Side-chain swaps in a nanobody against a Flavobacterium lipocalin-like protein

Target, a lipocalin-like domain-containing protein from Flavobacterium: MKKQILTLGAAALLLASCSSDDNGSSSIDQSLLHKKWYYVSYEVGGQNFPYDDHEACGKDYIELKADGTVRDVDVSDCEEVVDQYNYTVDGNTITLSLAGVTRTGKVLKLTGNTLQVEATFDFDGDGTAEVVKENYTSIQ

Starting nanobody binder, numbered sequentially along its chain: DVQLQASGGGSVQAGGSLRLSCVASQNPSRFEYIGWYRQVPGSQRERVALILAGNIQYAGSVEGRFTISRDNAKNSIYLQMNNLKPEDSAVYYCRALRIRWYWGQGTQVTVSS

Here is the predicted structure of the unmutated complex.
Amino acid sequence: MKKQILTLGAAALLLASCSSDDNGSSSIDQSLLHKKWYYVSYEVGGQNFPYDDHEACGKDYIELKADGTVRDVDVSDCEEVVDQYNYTVDGNTITLSLAGVTRTGKVLKLTGNTLQVEATFDFDGDGTAEVVKENYTSIQ
Amino acid sequence: DVQLQASGGGSVQAGGSLRLSCVASQNPSRFEYIGWYRQVPGSQRERVALILAGNIQYAGSVEGRFTISRDNAKNSIYLQMNNLKPEDSAVYYCRALRIRWYWGQGTQVTVSS
Repeated sequence: MKKQILTLGAAALLLASCSSDDNGSSSIDQSLLHKKWYYVSYEVGGQNFPYDDHEACGKDYIELKADGTVRDVDVSDCEEVVDQYNYTVDGNTITLSLAGVTRTGKVLKLTGNTLQVEATFDFDGDGTAEVVKENYTSIQ
Repeated sequence: DVQLQASGGGSVQAGGSLRLSCVASQNPSRFEYIGWYRQVPGSQRERVALILAGNIQYAGSVEGRFTISRDNAKNSIYLQMNNLKPEDSAVYYCRALRIRWYWGQGTQVTVSS
């Protein structure tokens, strides 16, 4: 069974599907995106799984920057390990790119301190995609 | 839960070759992202090779000398390192993504001039 999911690491799970039928306001406020977003949890199959890979000396996060770059930061051995991607936004849809691979998803919630994104990808490699929601907070 | 075990490091003269292996507790076809990273003491860990959705990318400093690959039947991920240079001396780590990031233990590569 061929792998059907394109993913750009944990940052690729940032992008989620979101339906918006609002005539006056299908776009997200991109100024709210431009900050550090610490990993909180992910939801799949109706279940919530806390992110458990934070270290005491620092938390893992993704940072979306106004210049169209994303820093995916993993704190390992008390040092930041940074992977950089590119992103674009169209309405509430975010497209992330790395190494010639692109992935889209939708923002479901965005406030000053909360980001939830939804993406669909094949976790188990069986050709059936699962909907995954990733939850982030800007509060360290 | 995913476990990764990296091995194959050692000492080699400049111009030599080494092959690193990373044995995974699951079939590597299930990982969206497979990478090799290295770290020199006092420096930040850096990515040297990546497989992402079948696409391969290398850091400029190793392109043409290193090859990342996988063997799904052996649950293994490899880094073939050819024409090694003293600046390639580092601890090497494999890394994978399924739902979250997983790291292997480091394996030391030492290249003598």

All structures and effects described here come from computational prediction, and none is measured.

Design 1. E32P replaces a CDR1 glutamate that has no steady contact with the target. With this swap, binding would probably be severely compromised. The variant has no reliable pose, and lost contacts cannot explain the result. Proline restricts the backbone and lacks an amide hydrogen, so it may distort the loop. The starting design remains the parent.

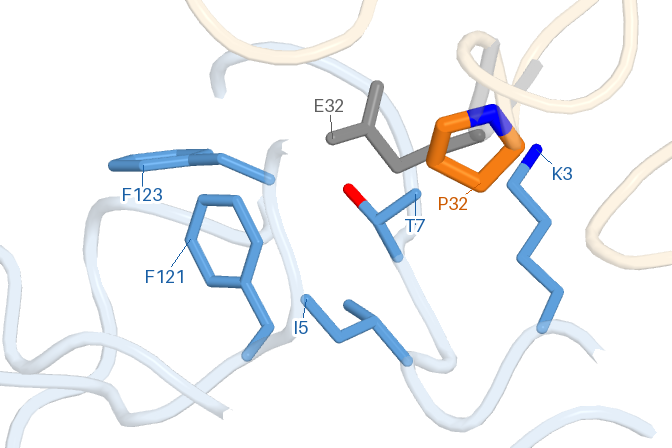
E32P laid onto the parent's pose near target I5, T7 and F123, with the old side chain gray, the new one orange and target residues blue. Each close-up shows one of several predicted models, with close polar atoms joined by dashes; the text follows the consensus of the predictions, so the two can differ.

Design 2. R95K changes a CDR3 arginine that forms salt bridges with target D74 and D83. After the swap, the binder is predicted to hold on far more loosely than the parent. It cannot be placed with confidence. Lysine keeps the charge, but its single amino group may be unable to span the aspartates as the broad guanidinium does in this parent.

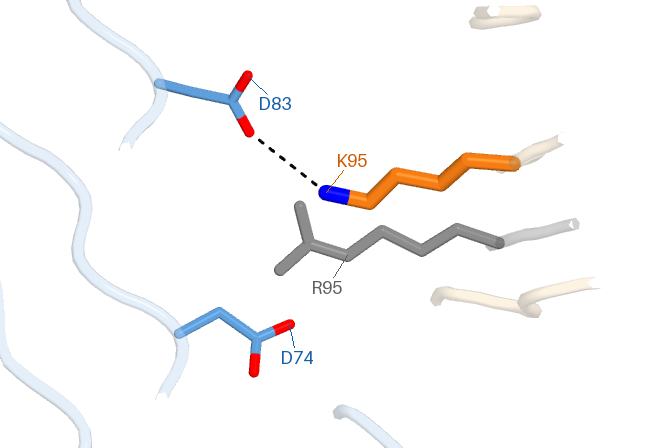
R95K with target D74 and D83.

Design 3. Q57N shortens a CDR2 glutamine that rests against target A99. The swap is predicted to disfavor binding. N57 only grazes the alanine, which suggests that the same amide on a chain one methylene shorter lacks the necessary reach.

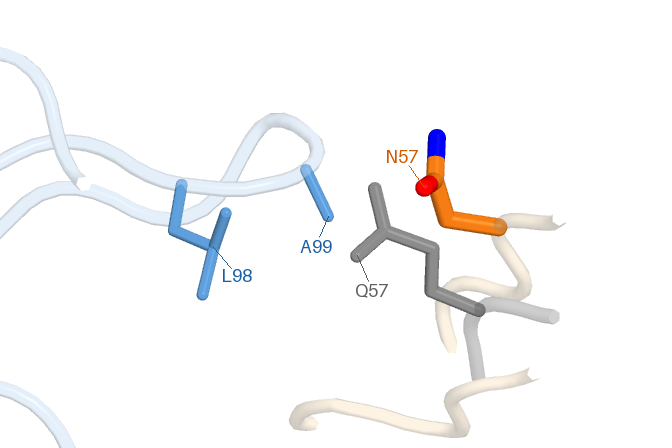
Q57N with target L98 and A99.

Design 4. W101H replaces a CDR3 tryptophan lying against target A10. Once it is introduced, the nanobody becomes a tighter binder in the model. The pose shifts: H101 still touches A10, hydrogen-bonds to target D74 and uses its backbone to bond to target D53. Binder Y33 gains a hydrogen bond to target D83, and binder R98 meets target D124. A smaller, polar side chain probably suits these acidic surroundings better than an indole. This design becomes the parent.

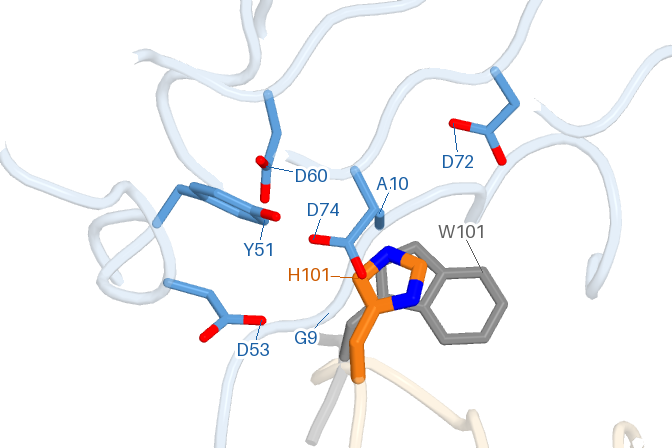
W101H with target A10, D53 and D74.

Design 5. Q57W puts a large aromatic ring in place of the glutamine beside target A99. For this variant, predicted binding strength shrinks sharply. W57 still meets the alanine, but in CDR3, R98 loses its hold on target F123 and D124, and H101 loses its backbone bond to target D53. The added bulk may nudge the whole binder enough to loosen these distant contacts.

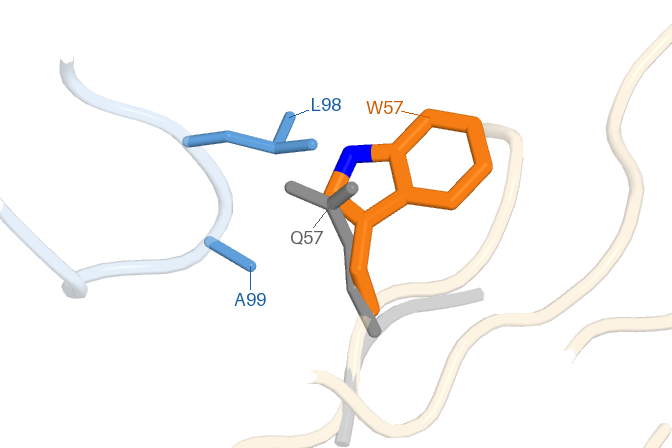
Q57W with target L98 and A99.

Design 6. R100G removes a CDR3 side chain that leans on target T7 and forms a salt bridge with target D52. The complex is predicted to be much less tight than the parent's. No dependable pose emerges. Glycine gives up a positive charge facing an acidic loop and makes the backbone more flexible, and either could be costly.

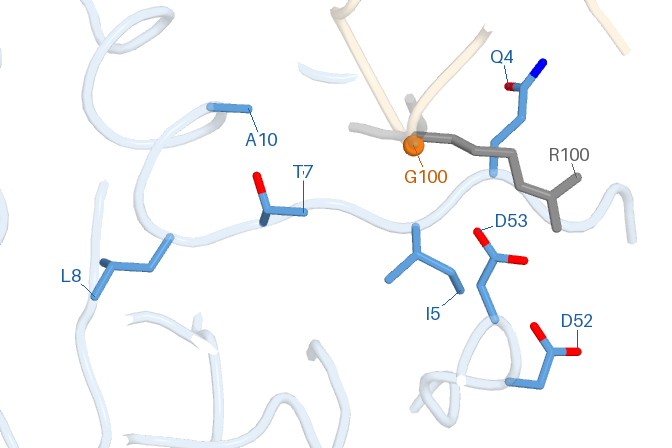
R100G with target T7, D52 and D53.

Design 7. I99W enlarges a CDR3 isoleucine that touches target T7, L8, Y42, F121 and F123 and shares a backbone hydrogen bond with target G9. With this swap, binding would probably improve. W99 lies against target I5, T7, F49 and F123. Binder R30 gains a hydrogen bond to the backbone of target D124, while binder R98 loses one to the backbone of F123. In this pose, the broad indole plausibly covers the aromatic patch better. This design becomes the parent.

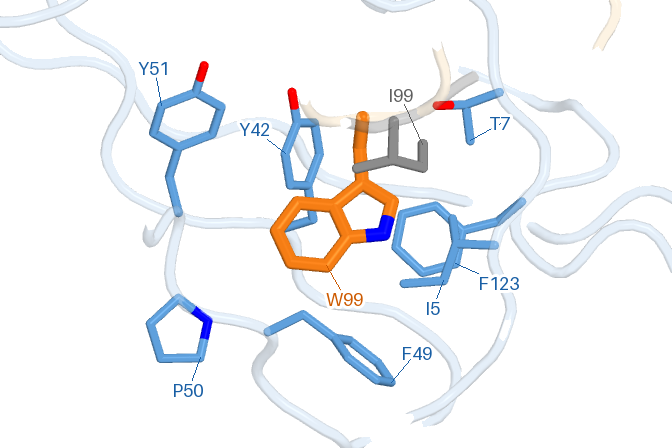
I99W with target I5, T7, F49 and F123.

Design 8. L52I+R95F alters a CDR2 leucine that contacts target L98, A99 and V101, along with the arginine paired with target D74 and D83. After these swaps, the binder is expected to hold on far more loosely than the parent. Its placement is uncertain. Phenylalanine cannot balance the aspartates' charge, and a β-branched isoleucine may fit the nonpolar patch poorly, but the effects cannot be separated.

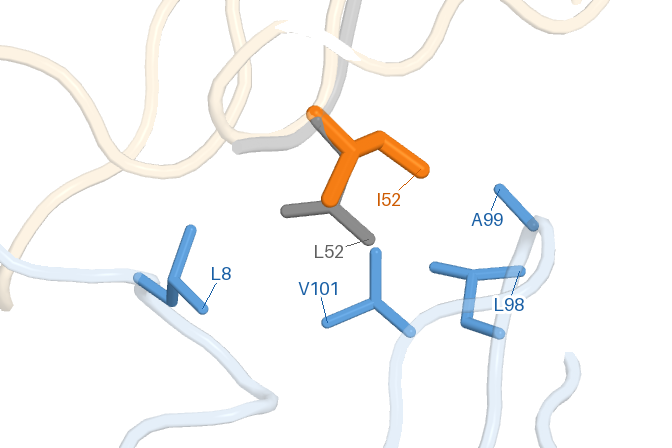
L52I laid onto the parent's pose, with target L98, A99 and V101.

Design 9. F31S+L50D changes a CDR1 phenylalanine with no lasting target contact and a CDR2 leucine that sits against target L98. The pair is predicted to disfavor binding strongly. The model finds no convincing pose. Burying a carboxylate against leucine would be expensive, and F31 may support the shape of its own loop, so either swap could be responsible.

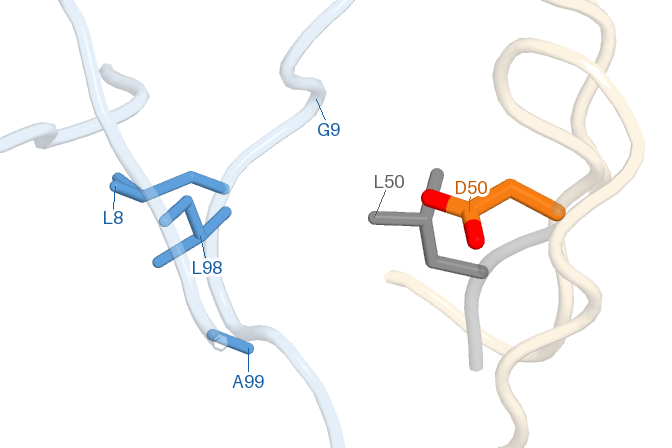
L50D with target L98 and A99.

Design 10. Q57E turns the glutamine touching target A99 into an acid of the same length. Once it is introduced, the nanobody is predicted to be neither a tighter nor a weaker binder. E57 keeps the alanine contact, although binder W99 loses touch with target T7. Alongside the asparagine and tryptophan results, this suggests that size matters more than charge at position 57. The parent is retained.

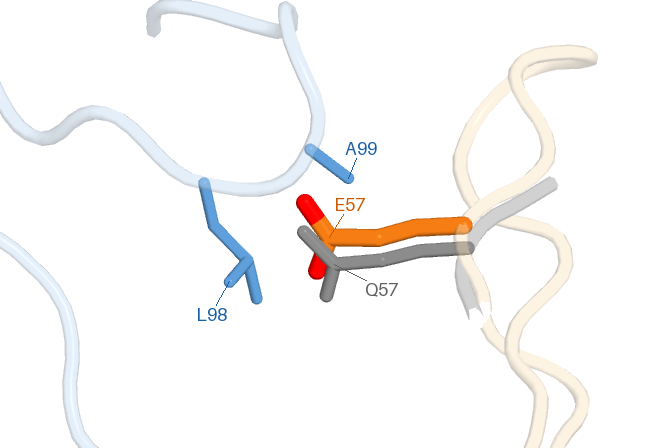
Q57E with target L98 and A99.

Design 11. R98F+W99I changes neighboring CDR3 residues: R98 touches target I5, and W99 touches target I5, T7, F49 and F123. For this variant, computed binding strength falls. F98 meets target F123, I99 lies among target L6, T7, L8, Y42 and F123, and binder R30 loses its bond to the backbone of target D124. Nonpolar contact persists, so the cost may lie in that lost bond or in removing a positive charge near acidic residues; neither swap can be singled out.

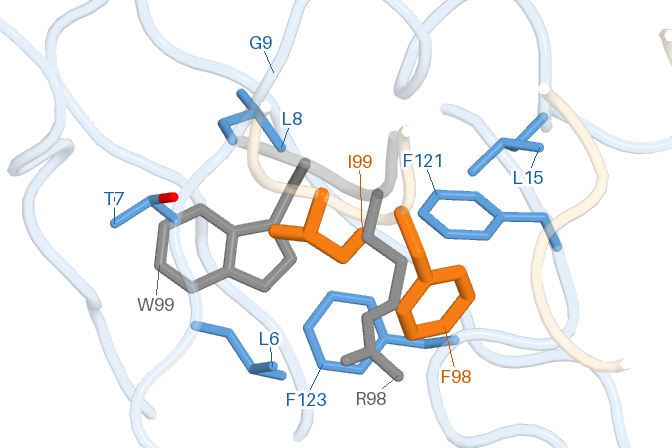
R98F+W99I with target L6, T7, L8 and F123.

Design 12. E32W replaces the CDR1 glutamate, which in this parent forms a salt bridge with target R103. The modelled complex binds far less tightly than the parent's. The pose shifts, with W32 against target L13, L15 and R103 and binder W99 sharing a backbone bond with target L6. Binder R30, Y37 and N55 lose their contacts with target D124, D83 and A99, respectively. Accommodating the ring appears to pull the binder away from more useful interactions.

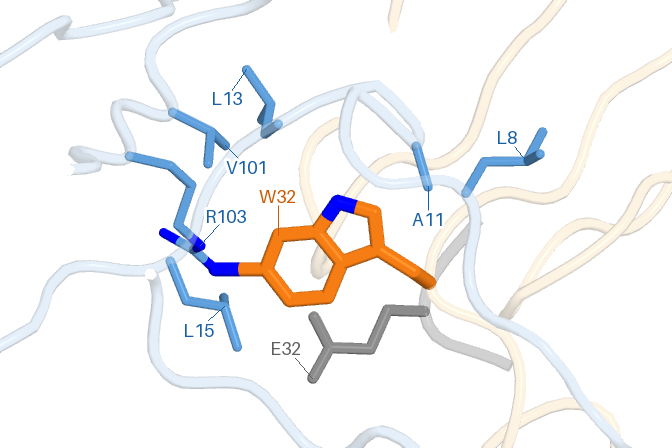
E32W with target L13, L15 and R103.

Design 13. Y33Q+R95K changes a CDR1 tyrosine that only brushes target D83 and L98, and the arginine bridging target D74 and D83. With both swaps, binding would probably be badly compromised. In a shifted pose, Q33 hydrogen-bonds to target Y85 and K95 pairs only with D83. Binder R98 and W99 pick up target D122 and F121, but binder R30, L50 and N55 let go of target D124, L98 and A99. The weakened CDR2 grip may explain the loss, though it cannot be assigned to one swap.

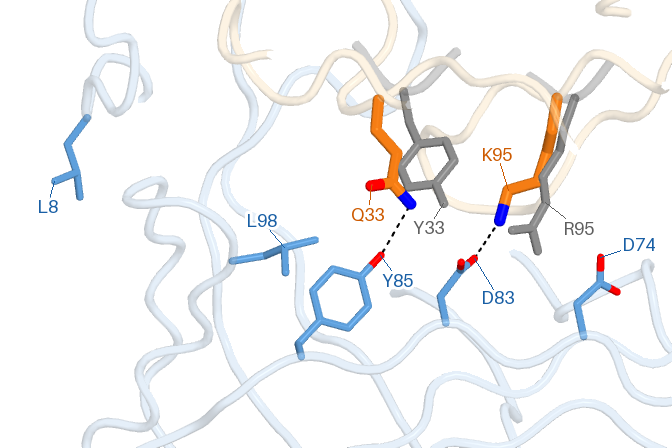
Y33Q+R95K with target D74, D83, Y85 and L98.

Design 14. Y33F+H101S removes the hydroxyl from the same tyrosine and shrinks the histidine, which touches target D74 and bonds through its backbone to target D53. After these swaps, the binder is predicted to hold on more tightly than the parent. The pose shifts, bringing F33 against target A11, while S101 hardly reaches D53 or D74. Binder R95 loses its salt bridge to D74, and binder W99 leaves target T7. The contacts do not readily explain the gain; smaller side chains may let the binder settle better. Both swaps are carried into the new parent.

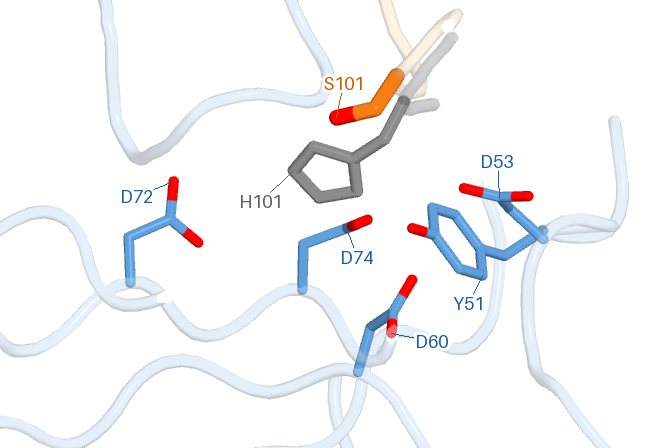
H101S with target D53 and D74.

Design 15. R98Q+S101Y changes the small serine and an arginine that now lies along target F123, D124 and G125, hydrogen-bonding to the F123 backbone. The combination is predicted to disfavor binding. Q98 touches target L8 instead, and binder R30 loses target G125. Y101 hydrogen-bonds to target D72 and meets target D74, while binder R95 regains D74 and binder W99 and W103 add contacts with target L8 and S76. These gains apparently fail to offset a looser hold on the F123–G125 loop, although renewed bulk at position 101 could also contribute.

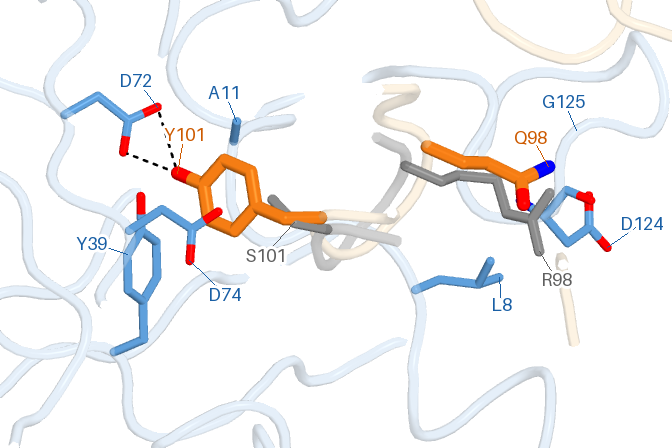
R98Q+S101Y with target L8, D72, D74, D124 and G125.

Design 16. W99I restores isoleucine where the tryptophan now contacts target Y42, D52 and F123 and bonds to Y42 through its backbone. Once it is introduced, the nanobody is expected to bind about as well as the parent. I99 nestles against target Y42, F121 and F123, and binder L52 and L97 gain contacts with target L8 and G9. The advantage of tryptophan in design 7 thus seems to depend on the pose. The parent keeps W99.

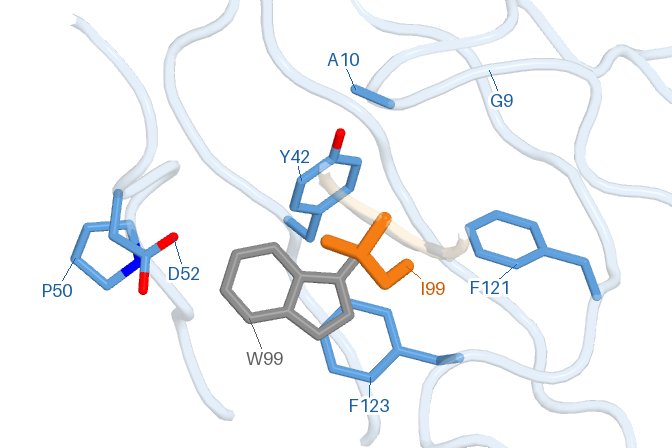
W99I with target Y42, D52, F121 and F123.

Design 17. R95K is applied to a parent whose arginine pairs only with target D83. For this variant, predicted binding strength persists essentially unchanged. K95 keeps that salt bridge, and binder S101 gains a hydrogen bond to target D74. Lysine probably suffices here because, unlike in designs 2 and 13, the residue it replaces is not also reaching D74. The parent keeps R95.

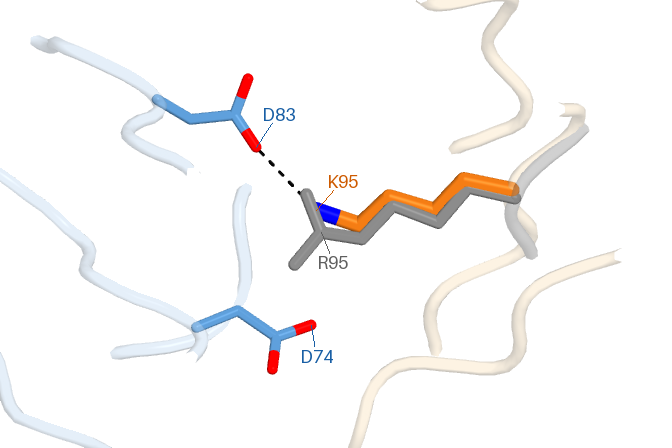
R95K with target D74 and D83.

The best design overall is design 14, which differs from the start by Y33F+I99W+W101S. It has a confidently modelled interface and is predicted to bind far better than the starting nanobody.

Final sequence: DVQLQASGGGSVQAGGSLRLSCVASQNPSRFEFIGWYRQVPGSQRERVALILAGNIQYAGSVEGRFTISRDNAKNSIYLQMNNLKPEDSAVYYCRALRWRSYWGQGTQVTVSS

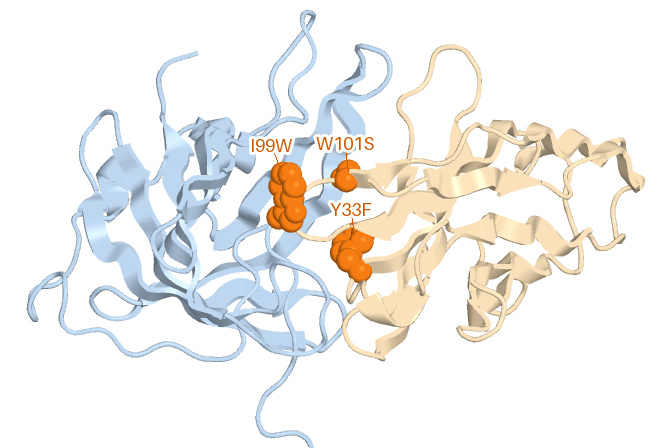
The whole final complex, with the target pale blue, the binder pale orange and side chains that differ from the start as orange spheres.

The predictions favor a binder that meets this target's acidic surface with positive charge. Binder R95 and R47 pair with target D83, R100 with target D52 and D53, and R45 with target D77. Lysine can serve at position 95, but has done so only where D83 is the sole partner. Binder R30 and R98 hold the backbone of the target's F123–G125 loop. Framework Y37, Q39 and W103 add hydrogen bonds to target D83, E79 and D74, although no framework position is tested by a swap.

The target's nonpolar patches call for matching side chains: leucines at binder positions 50 and 52 against target L98 and V101, and tryptophan or isoleucine at 99 against target Y42 and F123. Position 57 favors the length of glutamine or glutamate beside target A99. Position 101 favors something smaller and more polar than tryptophan, with serine doing best in combination with F33.

The predictions argue against proline or tryptophan at binder position 32, a shorter or much bulkier residue at 57, and glycine at 100. Paired swaps also caution, less directly, against an acid at 50, an uncharged residue at 95 and the loss of R98. New contacts are of little value when they displace the binder from those it already has.